# Mutations in a minibinder against a bacterial NIPSNAP family protein

The site on this bacterial NIPSNAP family protein posed a mixed chemical problem. An exposed strand offered backbone hydrogen bonds, the neighbouring helix interleaved aromatic and charged side chains, and a highly acidic tail lay nearby. A binder had to cover nonpolar surface while accommodating charges of both signs. All structures and binding effects described here were computed, not measured, and may be mistaken.

Target sequence: MIYDMRTYDIAMGKTPEYMEAVREIALPVRETYGIKLAGWYYTDIGALNKVVHIWAYRDFAHFEEAREAFRTDERWVNDYVPRVKGIILRQENQIMRASDFFESILMASDKTECEAEEAGPEDTDSGTDDVDKADTDSADAEEADAGEEAAESS

Starting binder, 92 residues: GPYNPLMFILRLLFQAKESGELDESVSISYRVNNDVTENPKEFTVIAENKNGVKKELTRKDKKFSYEGGEPVSSLEELEKLVKEMIEDLKKN

Here is the predicted structure of the unmutated complex.
Amino acid sequence: MIYDMRTYDIAMGKTPEYMEAVREIALPVRETYGIKLAGWYYTDIGALNKVVHIWAYRDFAHFEEAREAFRTDERWVNDYVPRVKGIILRQENQIMRASDFFESILMASDKTECEAEEAGPEDTDSGTDDVDKADTDSADAEEADAGEEAAESS
Amino acid sequence: GPYNPLMFILRLLFQAKESGELDESVSISYRVNNDVTENPKEFTVIAENKNGVKKELTRKDKKFSYEGGEPVSSLEELEKLVKEMIEDLKKN
Repeated sequence: MIYDMRTYDIAMGKTPEYMEAVREIALPVRETYGIKLAGWYYTDIGALNKVVHIWAYRDFAHFEEAREAFRTDERWVNDYVPRVKGIILRQENQIMRASDFFESILMASDKTECEAEEAGPEDTDSGTDDVDKADTDSADAEEADAGEEAAESS
Repeated sequence: GPYNPLMFILRLLFQAKESGELDESVSISYRVNNDVTENPKEFTVIAENKNGVKKELTRKDKKFSYEGGEPVSSLEELEKLVKEMIEDLKKN
């Protein structure tokens, strides 16, 4: 898996509004495209108005395809982008790999780490339920500048 | 597909890491100011190797520059800049 760590500077006092837009819109949209939340944090003490969030992708092909898909999703374009316009002032991204011990812990929390033969758990759970708390990389789409290239949907 | 020069640069750097042309320890990051989209108009891609050699490729005003060099605008020229970036990270 590869991990996209995003560090954002948020407009003063807007972190709660940002997190609400994330929870309601961008997180479900990302889940549609198989993007897994690996962490989501905001500052409590220290340099305020910062968020750090990490998203897991199966491989680079998924990273490229899923990001194009969600930034053109109608929920993203019509609902999310207007809600977060002007909130994200700055963004840094780091494309990372995770340690094997972290990936083991992350996969175990999904309760889908069935052993090969175990009747193990039905694999219907956790991998789908709580990875969706955050979603900040989506604000990138608010400029809708992708329109300078092409294709757009309606 | 859509024209996305950021993803084009990242794809070439990632392919170089997968092929072993770049060492797996090479770190890749990018930053965006005031244009927070998945297809930003202005950005800087940064790569750093294990020896602390750090190289930057910037898009501004629809043009690309590598390490403050002459700006270019075509995809073919951009690809040459990425290849130059890869060579510099390999050599040093």

The binder's first strand paired with the target strand at Q91, N93 and I95, its first helix lay against target F60, and the loop after the strand reached toward target I88 and R67. Each variant was compared with its parent, the best design up to that point.

## T37R

T37R weakened predicted affinity. Binder loop residue T37 had no steady target contact, whereas arginine lay against target K85 and G86. The pose shifted, and binder E38 lost its salt bridges to target R6 and R67, while binder N34 lost its backbone bond to L89. These losses probably outweighed the new packing.

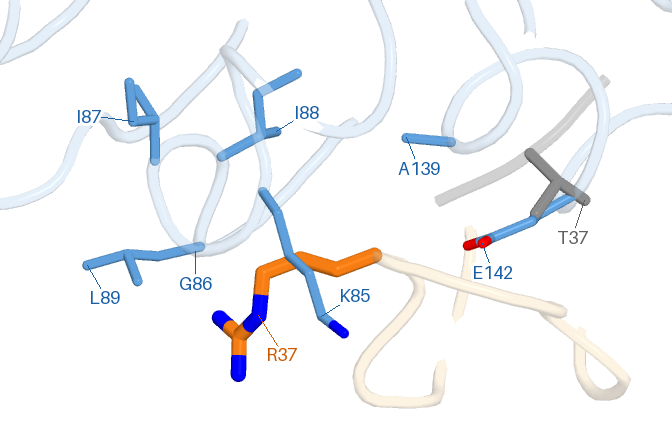
T37R near target K85 and G86, with the old side chain gray (overlaid on the new pose), the new one orange and target residues blue. Throughout, dashed lines are the polar contacts of just the one model drawn; the text counts only contacts that most of the models share.

## E38Y

With E38Y, predicted binding went down. The binder's loop glutamate had paired with target R6 and R67 and touched F70 and R71. Tyrosine hydrogen-bonded to R30 and packed against R67, F70 and W76, but a neutral ring apparently could not replace the charge pairing.

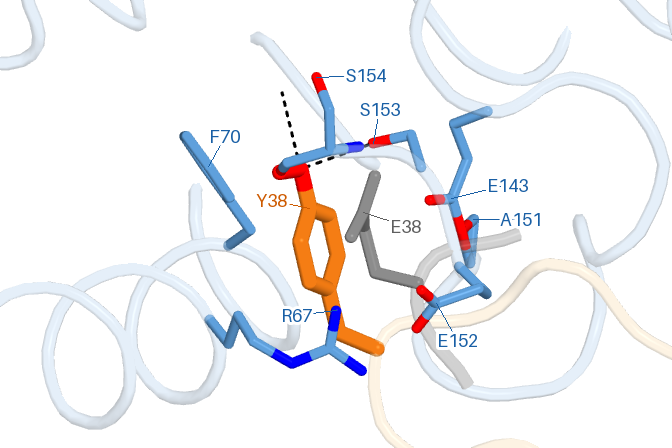
E38Y with target R67 and F70.

## L10H

The sequence containing L10H was predicted to bind far more loosely. L10, in the binder's first helix, had rested on target F60. With histidine, no reliable pose emerged, suggesting that a polar ring was poorly suited to this hydrophobic patch.

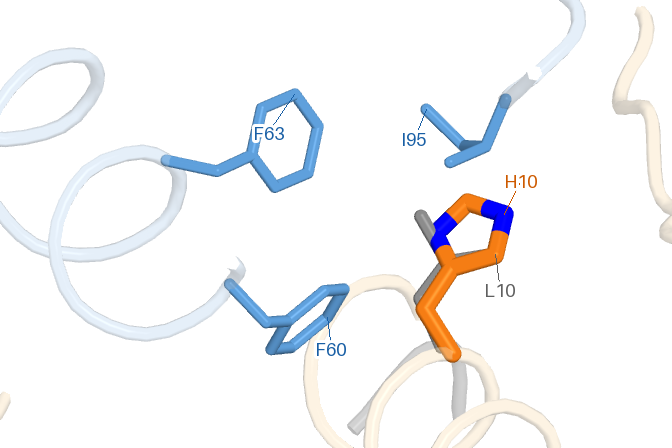
L10H with target F60, F63 and I95.

## V36F

The V36F variant bound more tightly in the model and became the parent. In the binder loop, valine had reached only target I88, while phenylalanine also lay along L89, R90 and Q91. The broader packing probably more than offset the loss of the backbone bond between binder N34 and target L89.

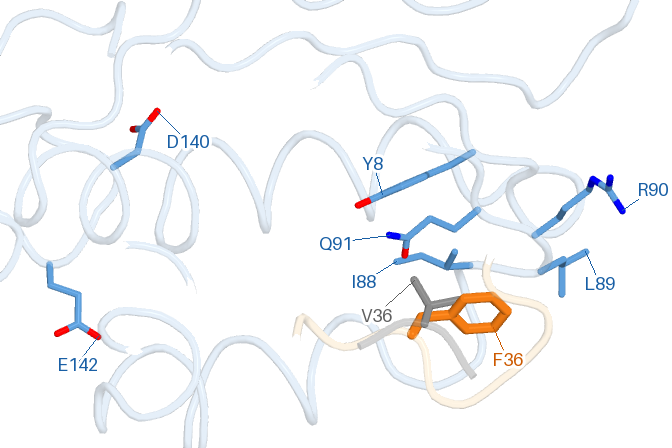
V36F with target I88, L89, R90 and Q91.

## E38A

E38A greatly weakened predicted affinity. Alanine still touched target R67, F70 and R71 but could not form salt bridges with R6 and R67. This pointed to the carboxylate as the important feature, although binder M7 also left target F60 as the pose shifted.

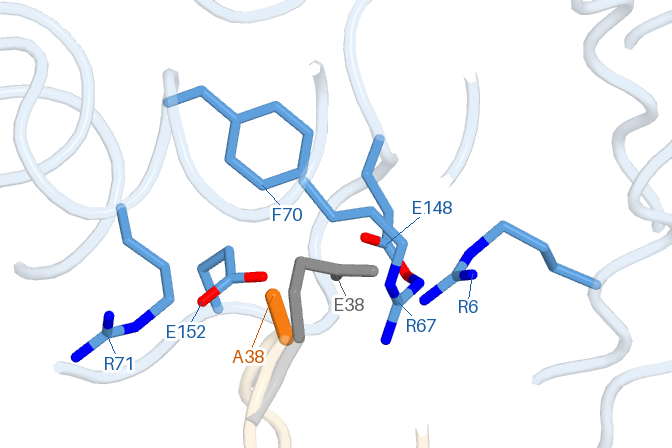
E38A with target R6, R67, F70 and R71.

## P2T

When P2T was introduced, predicted binding stayed about level, and the parent was retained. Near the binder's N-terminus, threonine kept proline's contact with target E68 and added a hydrogen bond to it. That bond may have offered little advantage over bonding to water.

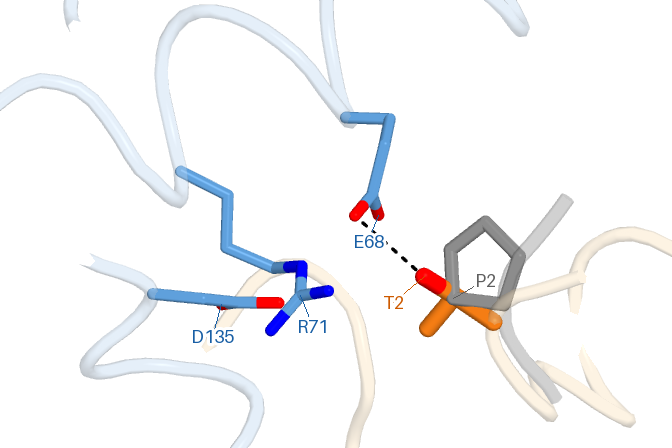
P2T with target E68 and R71.

## L10V

The sequence containing L10V had about the same computed affinity and was not carried forward. Like leucine, valine rested on target F60. Together with the histidine result, this suggested that nonpolar character mattered more here than exact length.

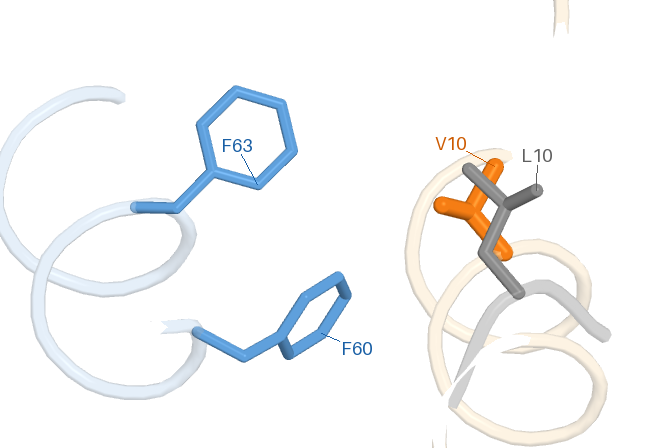
L10V with target F60 and F63.

## E38R

The E38R variant was predicted to bind far more loosely. Charge reversal removed the salt bridges to target R6 and R67, which would be expected to repel arginine. The new side chain paired with target E68 instead, and the shifted pose lost the hydrogen bond from binder Y30 to target R67.

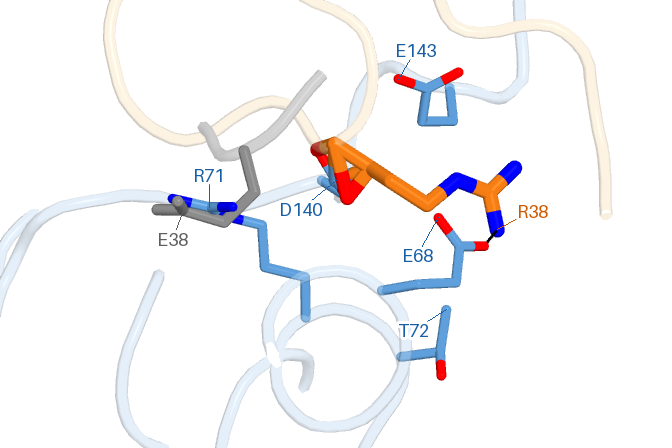
E38R with target E68, R71 and T72.

## N39S

N39S lowered predicted affinity. At this binder loop position, asparagine and serine both only grazed target R71. The pose moved and binder P2 left target E68, but the contacts offered no clear explanation.

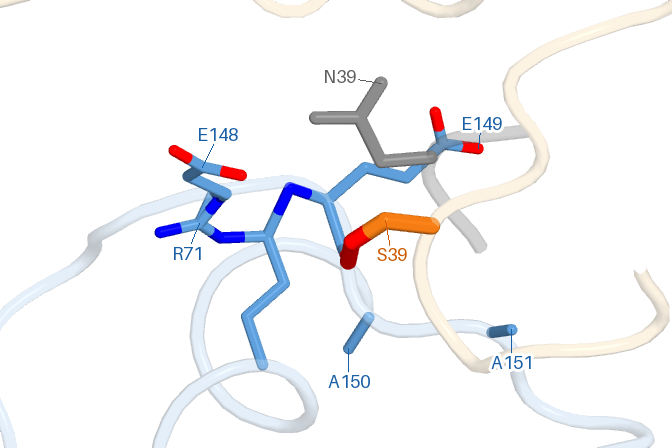
N39S with target R71.

## F36I

With F36I, modelled binding fell. Isoleucine kept the contact with target I88 but gave up L89, R90 and Q91, touching G147 and E148 in the tail instead. Like the original valine, this branched side chain seemed unable to cover the strand as the flat ring did.

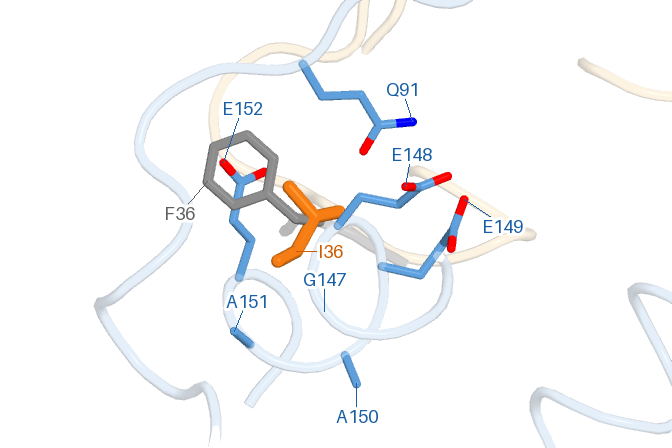
F36I with target Q91, G147 and E148.

## E38W

The sequence containing E38W bound far more loosely in the prediction. Tryptophan made a backbone hydrogen bond to target R67 and contacted R71 and tail residues D140 to E143. These interactions apparently did not compensate for the missing salt bridges to R6 and R67.

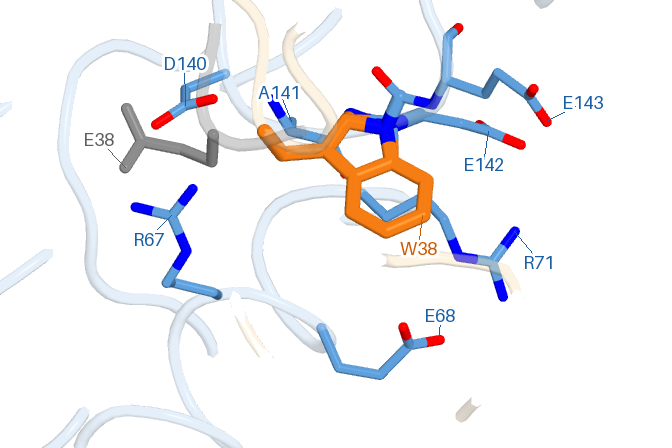
E38W with target R67, R71 and D140 to E143.

## E38Y with F36 present

On the parent carrying F36, E38Y was predicted to bind far more loosely, a larger penalty than on the starting binder. Tyrosine again forfeited the salt bridges, and this time it packed only against target R71, which may explain the steeper drop.

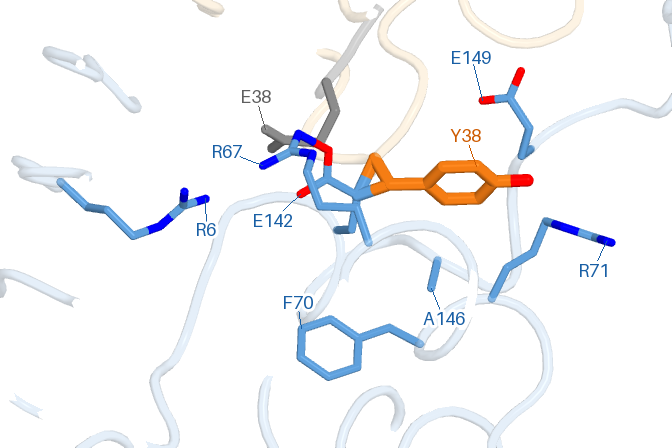
E38Y with target R6, R67, F70 and R71.

## R31K

R31K left predicted affinity essentially unchanged and was not adopted. On the binder's first strand, arginine had packed against target E92 while lying close to the like-charged R90. Lysine kept the packing and avoided that close approach, with no evident benefit.

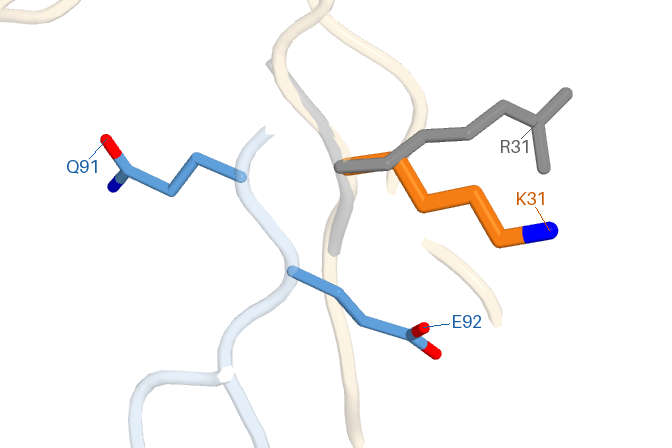
R31K with target Q91 and E92.

## E38Q

With E38Q, predicted binding dropped sharply. Glutamine made a backbone hydrogen bond to target R67 and touched D137, but the salt bridges to R6 and R67 were gone. Because glutamine nearly matches glutamate in size and shape, this was the clearest sign that the negative charge mattered.

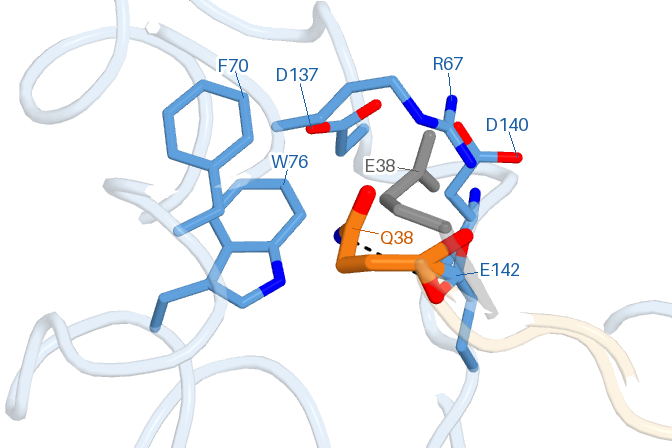
E38Q with target R67, F70 and D137.

## F14W

The sequence containing F14W was predicted to bind more tightly and became the parent. In the binder's first helix, phenylalanine had packed against target I2, F60 and R97. Tryptophan retained these contacts and also reached I95, so the larger ring probably filled the space between target helix and strand more completely.

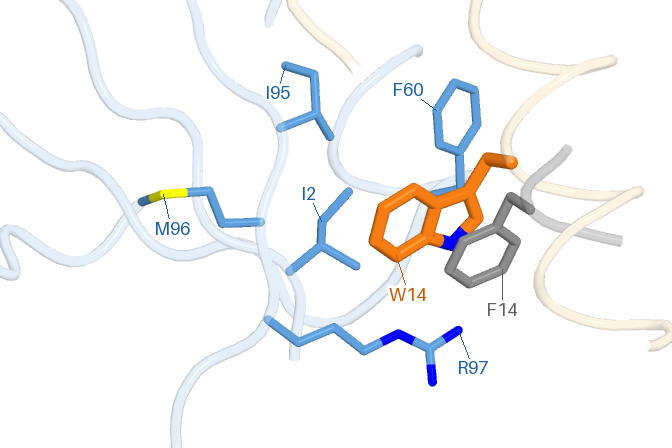
F14W with target I2, F60, I95 and R97.

## S29E

The S29E variant bound more loosely in the model. On the binder's first strand, glutamate kept serine's contact with target Q94 but brought a negative charge close to target E92. Repulsion was the likely cause, even though binder R31 gained a salt bridge to E92.

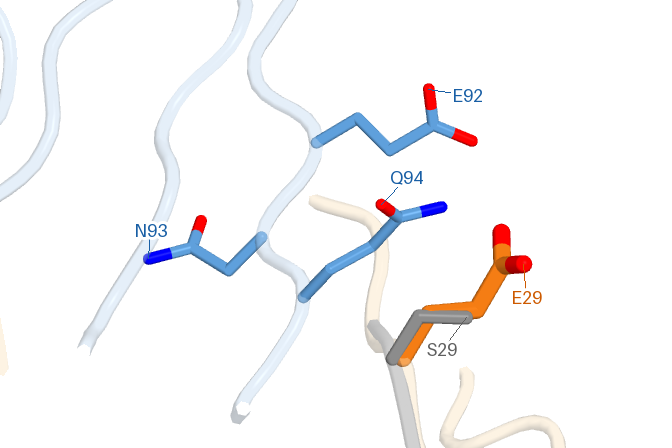
S29E with target E92, N93 and Q94.

## The resulting design

The best design carried V36F and F14W. It was predicted to bind far better than the starting binder, and its interface was modelled with confidence.

Final sequence: GPYNPLMFILRLLWQAKESGELDESVSISYRVNNDFTENPKEFTVIAENKNGVKKELTRKDKKFSYEGGEPVSSLEELEKLVKEMIEDLKKN

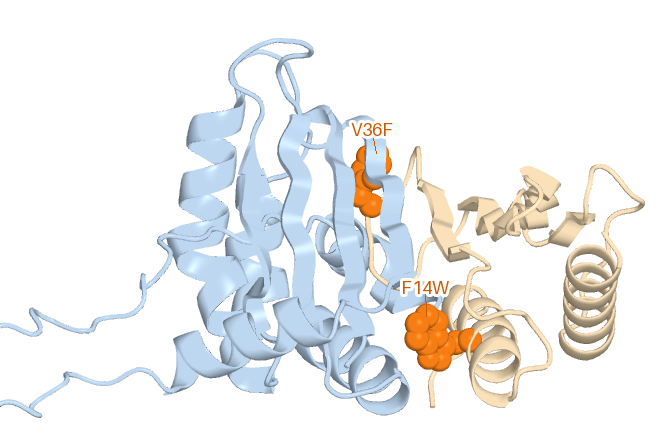
The whole final complex, with the target pale blue, the binder pale orange and the V36F and F14W side chains as orange spheres.

## What the target wants from a binder

The predictions favored large aromatic side chains on either side of the paired strand: binder W14 against target I2, F60, I95 and R97, and binder F36 along target I88 to Q91. Binder position 10 suited a nonpolar residue against target F60, either leucine or valine. Position 38 called for glutamate facing target R6 and R67, since every replacement tried, whether small, aromatic, neutral polar or positive, lowered predicted affinity.

The modelled interface also included backbone pairing through binder I28, Y30 and V32, packing of binder M7 on target F60 and F63, and a salt bridge from binder R11 to target E64. These positions were not mutated, so their individual contributions remained untested.

Binder positions 2 and 31 tolerated threonine and lysine, respectively. The predictions argued against histidine at 10, glutamate at 29 near target E92, smaller branched residues at 36, arginine at 37 and, for unclear reasons, serine at 39. New contacts with the acidic tail varied between poses and did not make up for lost strand packing or lost salt bridges.